Scientist: A leucine sits between an aspartate and a histidine on a strand of our target, the DUF4276 family protein from Acidithiobacillus.

The target sequence is: MNIYLVVEGEKTETLVYNKWIGYTNNSLRVVRSISDVSVNNVYMIVGNGWPCYLDRIKAAVEDVCTKTDAHGLQLFSRLVVAVDTETVTVEEKTAEITKTVTEALNGSHMAFDLHVVAQHFCIEAWFLGNKNLVLHTQLALSKEDIKNYNVSKLDPELLCVPSNSSVGSKAQYAEKYLARLIKDKFPKSSYSKNDPGPILHEKYYKSIVSRFNNAGHIQSFGSFIKAFT

The starting nanobody is: QVQLVESGGGLVQAGGSLRLSCAASGATFSIESITWFRQAPGKEREFVAAVGLKTDLITYLPSVKGRFTISRDNAKNTVYLQMSSLKPEDTAVYYCGGSTAAYSGRAEFIDYWGQGTQVTVSS

Structure prediction before any mutation:
Amino acid sequence: MNIYLVVEGEKTETLVYNKWIGYTNNSLRVVRSISDVSVNNVYMIVGNGWPCYLDRIKAAVEDVCTKTDAHGLQLFSRLVVAVDTETVTVEEKTAEITKTVTEALNGSHMAFDLHVVAQHFCIEAWFLGNKNLVLHTQLALSKEDIKNYNVSKLDPELLCVPSNSSVGSKAQYAEKYLARLIKDKFPKSSYSKNDPGPILHEKYYKSIVSRFNNAGHIQSFGSFIKAFT
Amino acid sequence: QVQLVESGGGLVQAGGSLRLSCAASGATFSIESITWFRQAPGKEREFVAAVGLKTDLITYLPSVKGRFTISRDNAKNTVYLQMSSLKPEDTAVYYCGGSTAAYSGRAEFIDYWGQGTQVTVSS
Repeated sequence: MNIYLVVEGEKTETLVYNKWIGYTNNSLRVVRSISDVSVNNVYMIVGNGWPCYLDRIKAAVEDVCTKTDAHGLQLFSRLVVAVDTETVTVEEKTAEITKTVTEALNGSHMAFDLHVVAQHFCIEAWFLGNKNLVLHTQLALSKEDIKNYNVSKLDPELLCVPSNSSVGSKAQYAEKYLARLIKDKFPKSSYSKNDPGPILHEKYYKSIVSRFNNAGHIQSFGSFIKAFT
Repeated sequence: QVQLVESGGGLVQAGGSLRLSCAASGATFSIESITWFRQAPGKEREFVAAVGLKTDLITYLPSVKGRFTISRDNAKNTVYLQMSSLKPEDTAVYYCGGSTAAYSGRAEFIDYWGQGTQVTVSS
């Protein structure tokens, strides 16, 4: 099975998906060139943010419909679109992406599966699900964040921004909260969009899976597992 | 587990109508789309129509568009395929399939299958 994957952001999503896909399904291998696609590959492209992301989805639909292997058979059987929900629901974002895909088909039969990996409300909300960032950690930088909203106990997808915060969005707050937690837990590491640090490790990924399975939190993460299994 | 049961098949003359039902039971919360397929003797299963259960987006095989209509009754966990202007070439066993994908156009990615219902269109 070959998968065509469109990720929204160039930095965090490409680095994390490149590792986490293999942790979810070790038979899949991520490739960045269409010429490298053979068997059990995930061809990953970047959407370049909104609204250019819609044009990338339309181009992906065309590629999935037209690209063939050396035997003239359909090369890709699945399209995966990964996107932050931001201010809308998972259902609203899924409907928006599905509508874009069906419009790009322009009446043609869809001979592939569509999976929408809706990252509610941003991908950092998933990363905040690792309760081991809080357990047995001296909370210096993140002390006020934990008082405001303790992500080790409360669902990170329901994160509340403090009323006195200077950040411009809920996603920006989630990013800063995560960076402070990672620095408190791993003083020799850091989190940034360019360098997700410990998030790339299999132990971190397994803590997210455990949060999803055992606490019933970060429910939108289920769409990632469905897409790559 | 999810169980799917088709009904409403039968014998009908060309130009006639039938309504197929796909009743879902069990752990149906995991299903994100329902797709109708059909299989004529000696042929592979062919996509007919699909509905996204969270999105209500509907897609048809071009040869049935305008003749077939998919609809839902959420209270009964049932998806319908209203077939009109039936032709002998519509003769097949009709299957409903449930998938965890937002939309699935391929039989190989259907997670749950019904047993099928025979539709026969006589000339």

Colleague: Every structure here, and every gain, loss or tie, is computed rather than measured. Each mutant is compared with the template, the best design so far. The first template has no reliable placement on the target, so its residues have no assignable contacts.

Scientist: Does Ser104 to Asp, in CDR3, make this binder stickier?

Colleague: No, it is predicted to be less sticky. It still has no reliable placement, so contacts can't explain the loss.

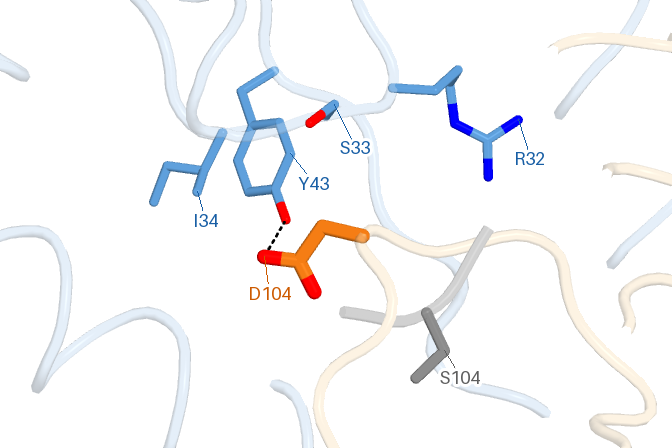
Ser104 to Asp, with the old binder laid onto the new pose, shows the old side chain in gray, the new in orange, and target Arg32, Ser33, Ile34 and Tyr43 in blue. In every panel, a dashed line is a polar contact in that particular model; the text follows the consensus of the predictions, so the two can differ.

Scientist: I'm curious whether Ala102 to Val, also in CDR3, leaves the target bound more firmly.

Colleague: No, about as firmly in the prediction, so it isn't kept. Val102 does acquire modelled contacts, lying against target Thr94, Thr98, Leu114 and Val116 and pairing its backbone with that of Leu114.

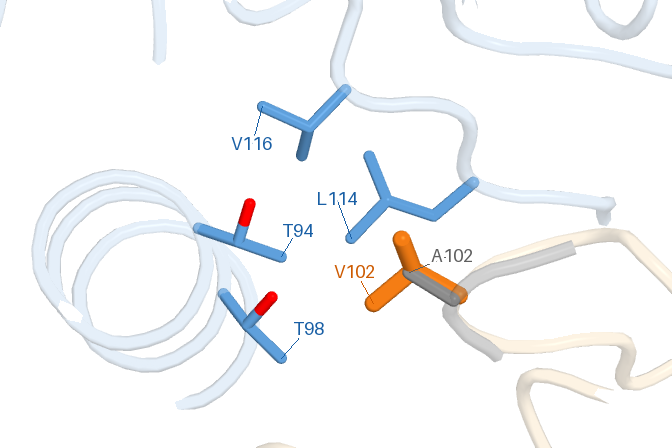
Ala102 to Val is shown with target Thr94, Thr98, Leu114 and Val116.

Scientist: Does it bind better with Thr55 to Val and Leu57 to Phe, both in CDR2?

Colleague: No, predicted binding is about the same. Val55 meets Thr94 and Ala95 on a target helix, and Phe57 meets Thr98 there, but the template stays.

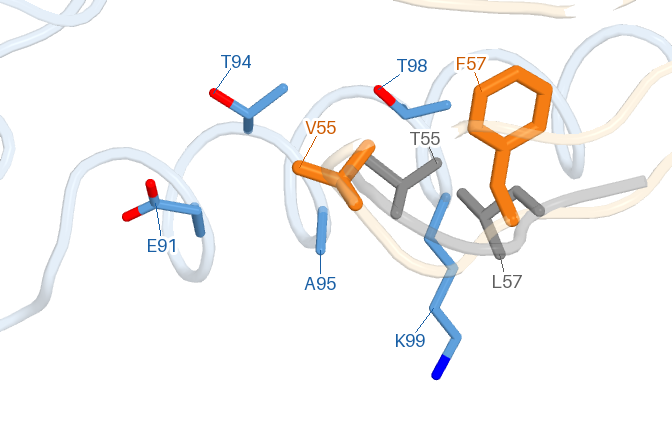
Thr55 to Val and Leu57 to Phe appear with target Thr94, Ala95 and Thr98.

Scientist: Does Thr55 to Leu make it stickier?

Colleague: No, it is computed to be less sticky. No dependable pose emerges, leaving the cause unclear.

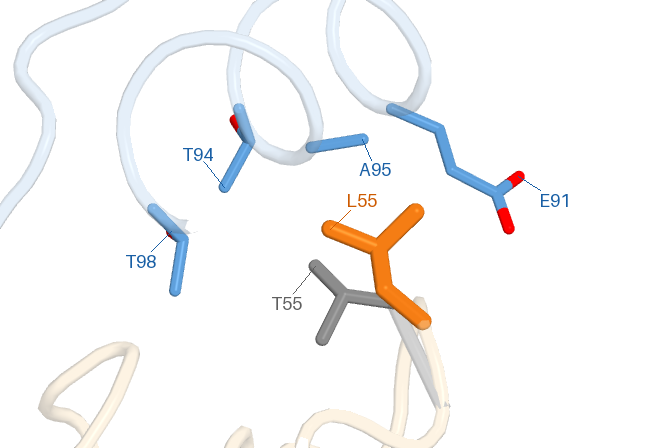
Thr55 to Leu is drawn with target Glu91, Thr94, Ala95 and Thr98.

Scientist: Is the target held more firmly with Ala102 to Val and Gly105 to Ser together in CDR3?

Colleague: Yes, far more firmly by prediction, and this becomes the template. Val102 contacts target Thr94, Leu114, His115 and Val116, with a backbone-to-backbone hydrogen bond to Leu114. Ser105 hydrogen-bonds to target His109 and the backbone of Met110. Since valine alone ties, serine makes the difference here, perhaps by anchoring a loop that glycine leaves flexible. Whether it helps without valine is untested.

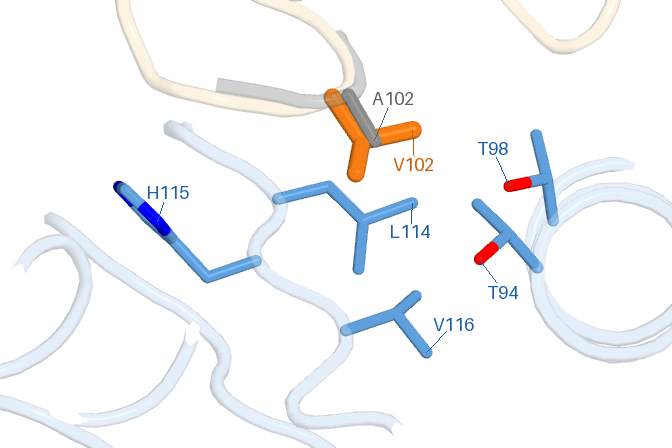
Ala102 to Val is shown among target Thr94, Thr98, Leu114, His115 and Val116.

Scientist: Phe109 in CDR3 now rests against target Ser77 and Asp113. Is binding better with Phe109 to Tyr?

Colleague: No, it is predicted to be far worse, and the placement becomes uncertain. Tyrosine adds only a hydroxyl, which may lack room or a hydrogen-bonding partner.

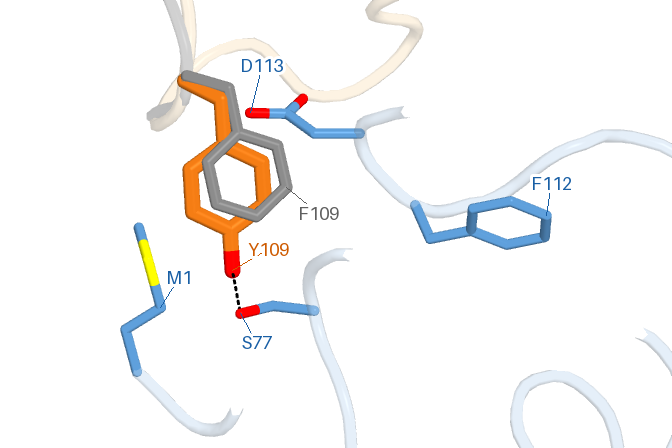
Phe109 to Tyr appears with target Met1, Ser77, Phe112 and Asp113.

Scientist: The binder's Tyr103 touches target Met110 and pairs backbones with Leu114. Does Tyr103 to Gly make it stickier?

Colleague: No, far less sticky in the model, with no trustworthy pose. Glycine removes the side-chain packing and probably loosens the backbone that pairs with the target strand.

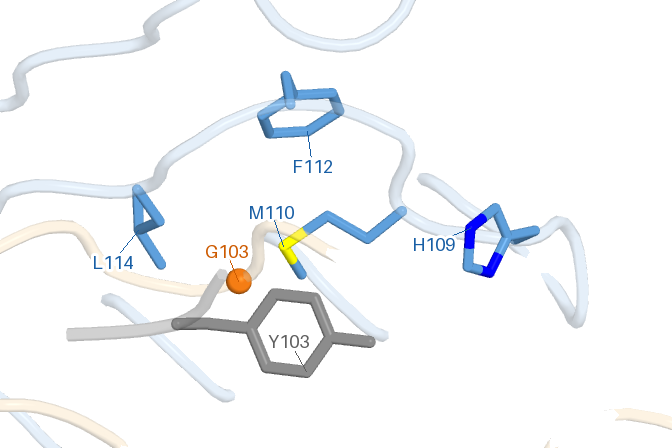
Tyr103 to Gly, laid onto the earlier design's pose, is shown with target His109, Met110, Phe112 and Leu114.

Scientist: Ala101 in CDR3 sits against target Asp113 and His115. I wonder whether Ala101 to Gln gives a firmer hold.

Colleague: No, the predicted hold is far less firm, and the binder has no convincing position. A space that suits a methyl group may be too tight for glutamine.

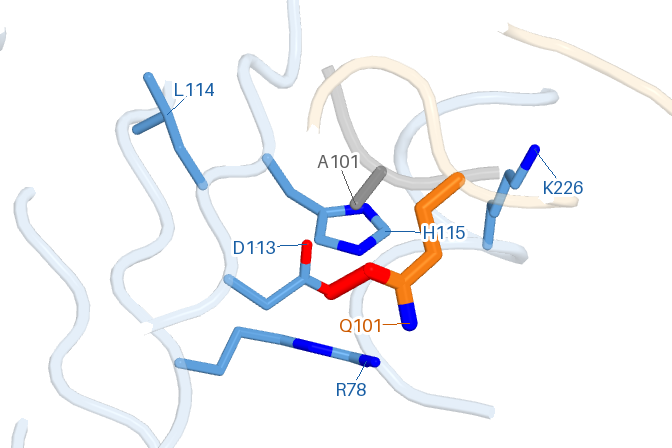
Ala101 to Gln is drawn with target Arg78, Asp113, His115 and Lys226.

Scientist: Ser30 in CDR1 hydrogen-bonds through its backbone to target Lys226, while the binder's Val102 spans target Thr94 and Leu114 through Val116. Is binding better with Ser30 to Asn plus Val102 to Gln?

Colleague: No, it is computed to be worse. Asn30 only grazes target Lys226. Gln102 keeps the backbone pairing and adds a hydrogen bond to target Val116's backbone, but loses His115. Some contacts appear elsewhere, including with target Phe112, while the binder loses Glu32's salt bridge to Lys226, Tyr103's packing against Met110 and Ser104's hydrogen bond to Asp113. A polar amide may suit valine's niche poorly, though either substitution could be responsible.

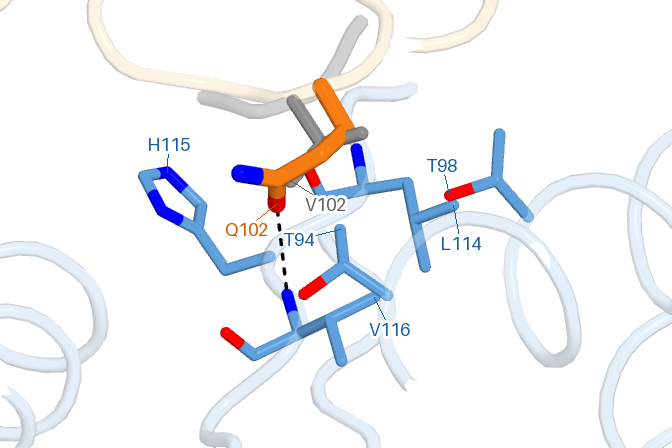
Val102 to Gln appears with target Thr94, Leu114, His115 and Val116.

Scientist: The binder's Leu57 touches target Thr98 and Thr102, and its Tyr103 lies against target Met110. Do Leu57 to Phe and Tyr103 to Leu make it stickier?

Colleague: Yes, stickier by prediction, and both enter the template. Phe57 covers target Ala95, Thr98 and Lys99, while Leu103 retains tyrosine's contacts. The binder's Val102 also reaches target Thr98, and its Arg106 reaches target Ser77 and Phe112. The loops may seat more snugly, but this mutant can't divide the credit.

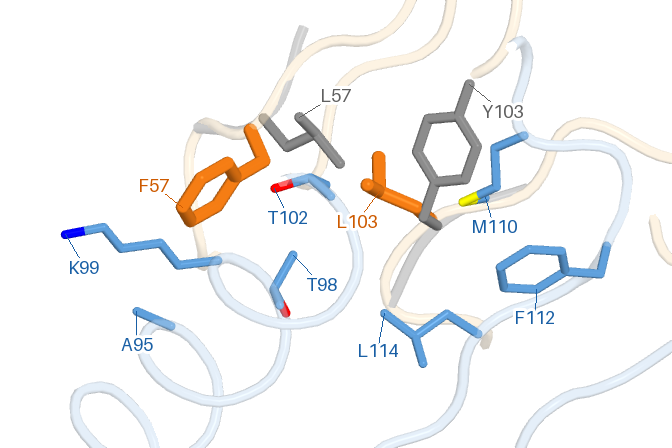
Leu57 to Phe and Tyr103 to Leu are shown with target Ala95, Thr98, Lys99, Met110 and Leu114.

Scientist: Thr59 in CDR2 just brushes target Met110, whose backbone takes a hydrogen bond from the binder's Ser105. Do Thr59 to Val and Ser105 to Asn leave the target bound more firmly?

Colleague: No, far less firmly in the prediction. Val59 contacts target Met110, and Asn105 touches target Met110 and Ala111 while bonding to the backbones of Met110 and Phe112. The binder's Phe109 loses target Arg78. These contacts don't readily explain so large a drop, and neither substitution is isolated.

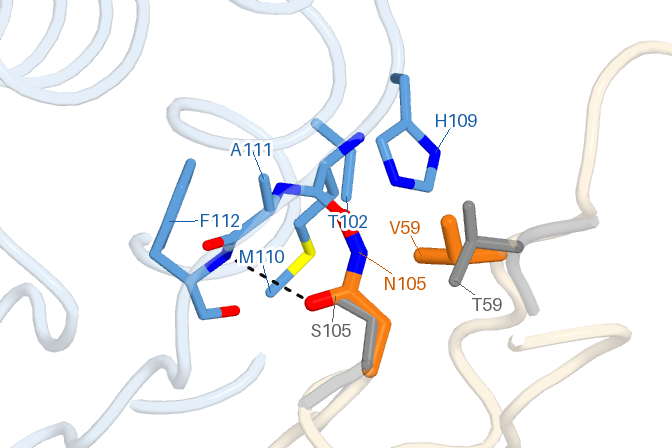
Thr59 to Val and Ser105 to Asn appear with target His109, Met110, Ala111 and Phe112.

Scientist: The binder's Leu103 touches target Met110 and pairs with Leu114. Is binding better with the reversal, Leu103 to Tyr?

Colleague: No, predicted binding is far worse. Tyr103 keeps the pairing but hydrogen-bonds to target Met110's backbone instead of packing there. The binder's Phe57 loses target Ala95 and Lys99, and its Arg106 loses a bond to target Ala111. Leucine therefore matters alongside Phe57, possibly because two aromatic rings crowd each other.

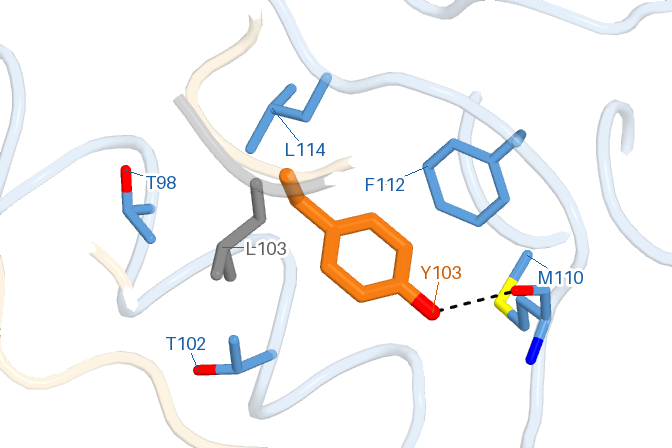
Leu103 to Tyr is drawn with target Thr98, Thr102, Met110, Phe112 and Leu114.

Scientist: Ile58 in CDR2 has no lasting contact with the target. Does Ile58 to Thr make the binder stickier?

Colleague: Yes, it is predicted to be stickier and becomes the template. Thr58 has no lasting contact either, so the gain is unexplained, though an effect on loop shape is possible.

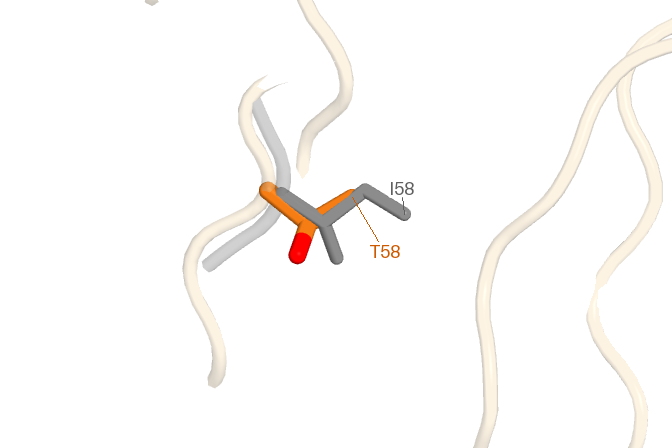
Ile58 to Thr is shown with no target residue near enough to draw.

Scientist: The binder's Thr55 leans on target Thr94. I'd like to know whether Thr55 to Ser makes the hold firmer.

Colleague: No, the modelled hold is less firm. Ser55 merely skims target Ala95 and Thr98, suggesting that threonine's methyl group supplies useful packing.

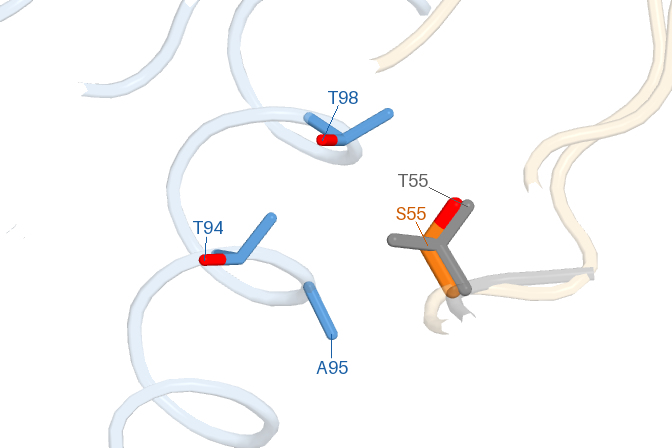
Thr55 to Ser appears with target Thr94, Ala95 and Thr98.

Scientist: Thr100 in CDR3 contacts target Lys226. Is binding better with Thr100 to Gln?

Colleague: No, about the same by prediction, so the template stands. Gln100 keeps that contact, and the binder's Thr59 gains one with target Met110. There seems to be room for a longer side chain, without benefit.

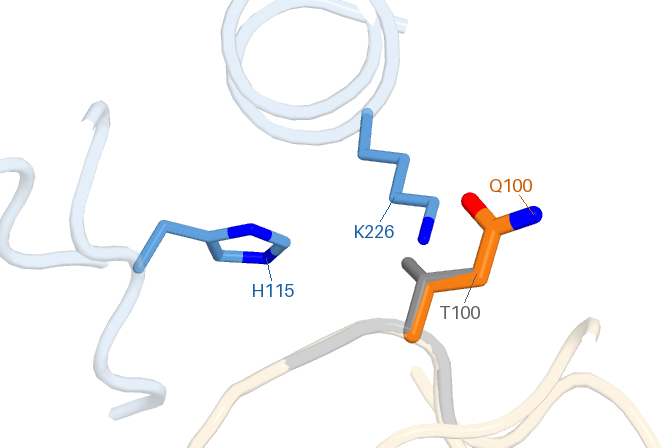
Thr100 to Gln is shown with target His115 and Lys226.

Scientist: The binder's Phe57 covers target Ala95, Thr98 and Lys99, and its Val102 nestles among target Thr94, Thr98 and Leu114 through Val116. Do Phe57 to Gly and Val102 to Tyr make it stickier?

Colleague: No, it is computed to be far less sticky, with no reliable placement. Glycine removes the ring from the helix, and tyrosine may overfill valine's niche. Either or both could account for it.

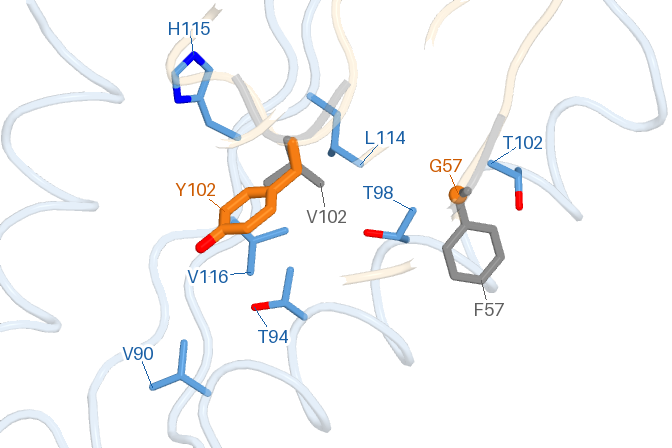
Phe57 to Gly and Val102 to Tyr are drawn with target Thr94, Thr98, Leu114 and Val116.

Scientist: Glu32 in CDR1 forms a salt bridge with target Lys226. Does Glu32 to Asp leave the target bound more firmly?

Colleague: Yes, more firmly in the prediction, and it is kept. Asp32 preserves the bridge, while the binder's Arg106 gains packing and a backbone hydrogen bond with target Asp113. The shorter acid may hold the same charge pair with less flexibility.

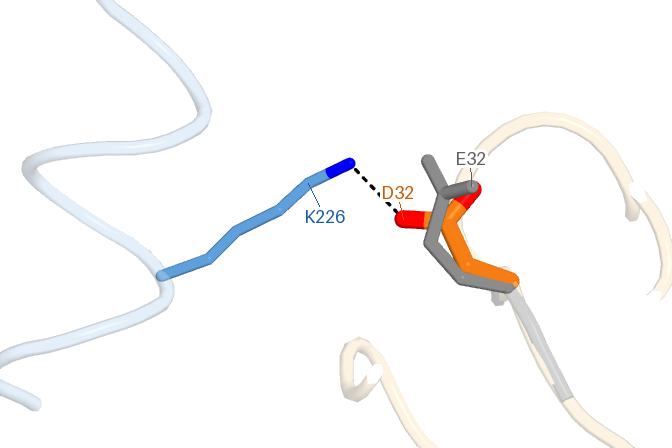
Glu32 to Asp appears with target Lys226.

Scientist: Which design is best overall?

Colleague: That mutant, which carries Asp32, Phe57, Thr58, Val102, Leu103 and Ser105. It is predicted to bind far better than the start, with a confidently modelled interface.

Its sequence is: QVQLVESGGGLVQAGGSLRLSCAASGATFSIDSITWFRQAPGKEREFVAAVGLKTDFTTYLPSVKGRFTISRDNAKNTVYLQMSSLKPEDTAVYYCGGSTAVLSSRAEFIDYWGQGTQVTVSS

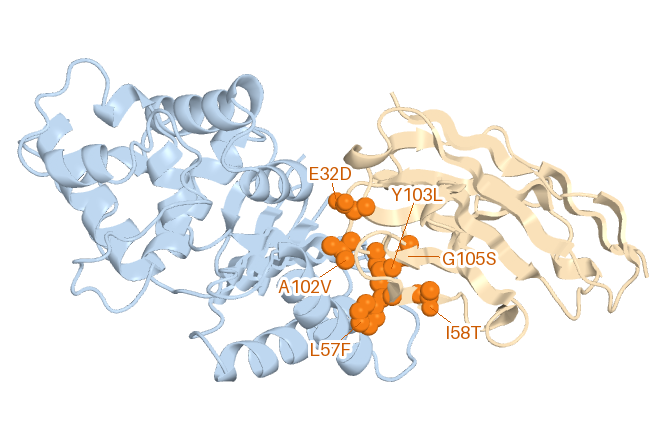
The whole final complex shows the target in pale blue and the binder in pale orange, with side chains that differ from the start as orange spheres.

Scientist: So what does this target want from a binder?

Colleague: The predictions favor a CDR3 that pairs its backbone with target Leu114 and offers well-fitted nonpolar side chains: small Ala101, branched Val102 between helix and strand, and Leu103 against target Met110. Next come small hydrogen-bonding residues, Ser104 for target Asp113 and Ser105 for the target loop's backbone. The binder's Arg106 and Phe109 cover the area around target Ser77 and Asp113.

Outside CDR3, they favor Thr55 and Phe57 along the target helix, though the ring's own contribution isn't isolated, with Thr58 away from the interface and a short acid, Asp32, facing target Lys226. Framework Phe47 and Pro62 touch target His109 but are untested.

They disfavor glutamine at binder position 101, glycine at 103, tyrosine there alongside Phe57, a hydroxyl on Phe109, and serine at 55. Larger residues at 102 and 105 also look risky, although that evidence comes only from paired substitutions.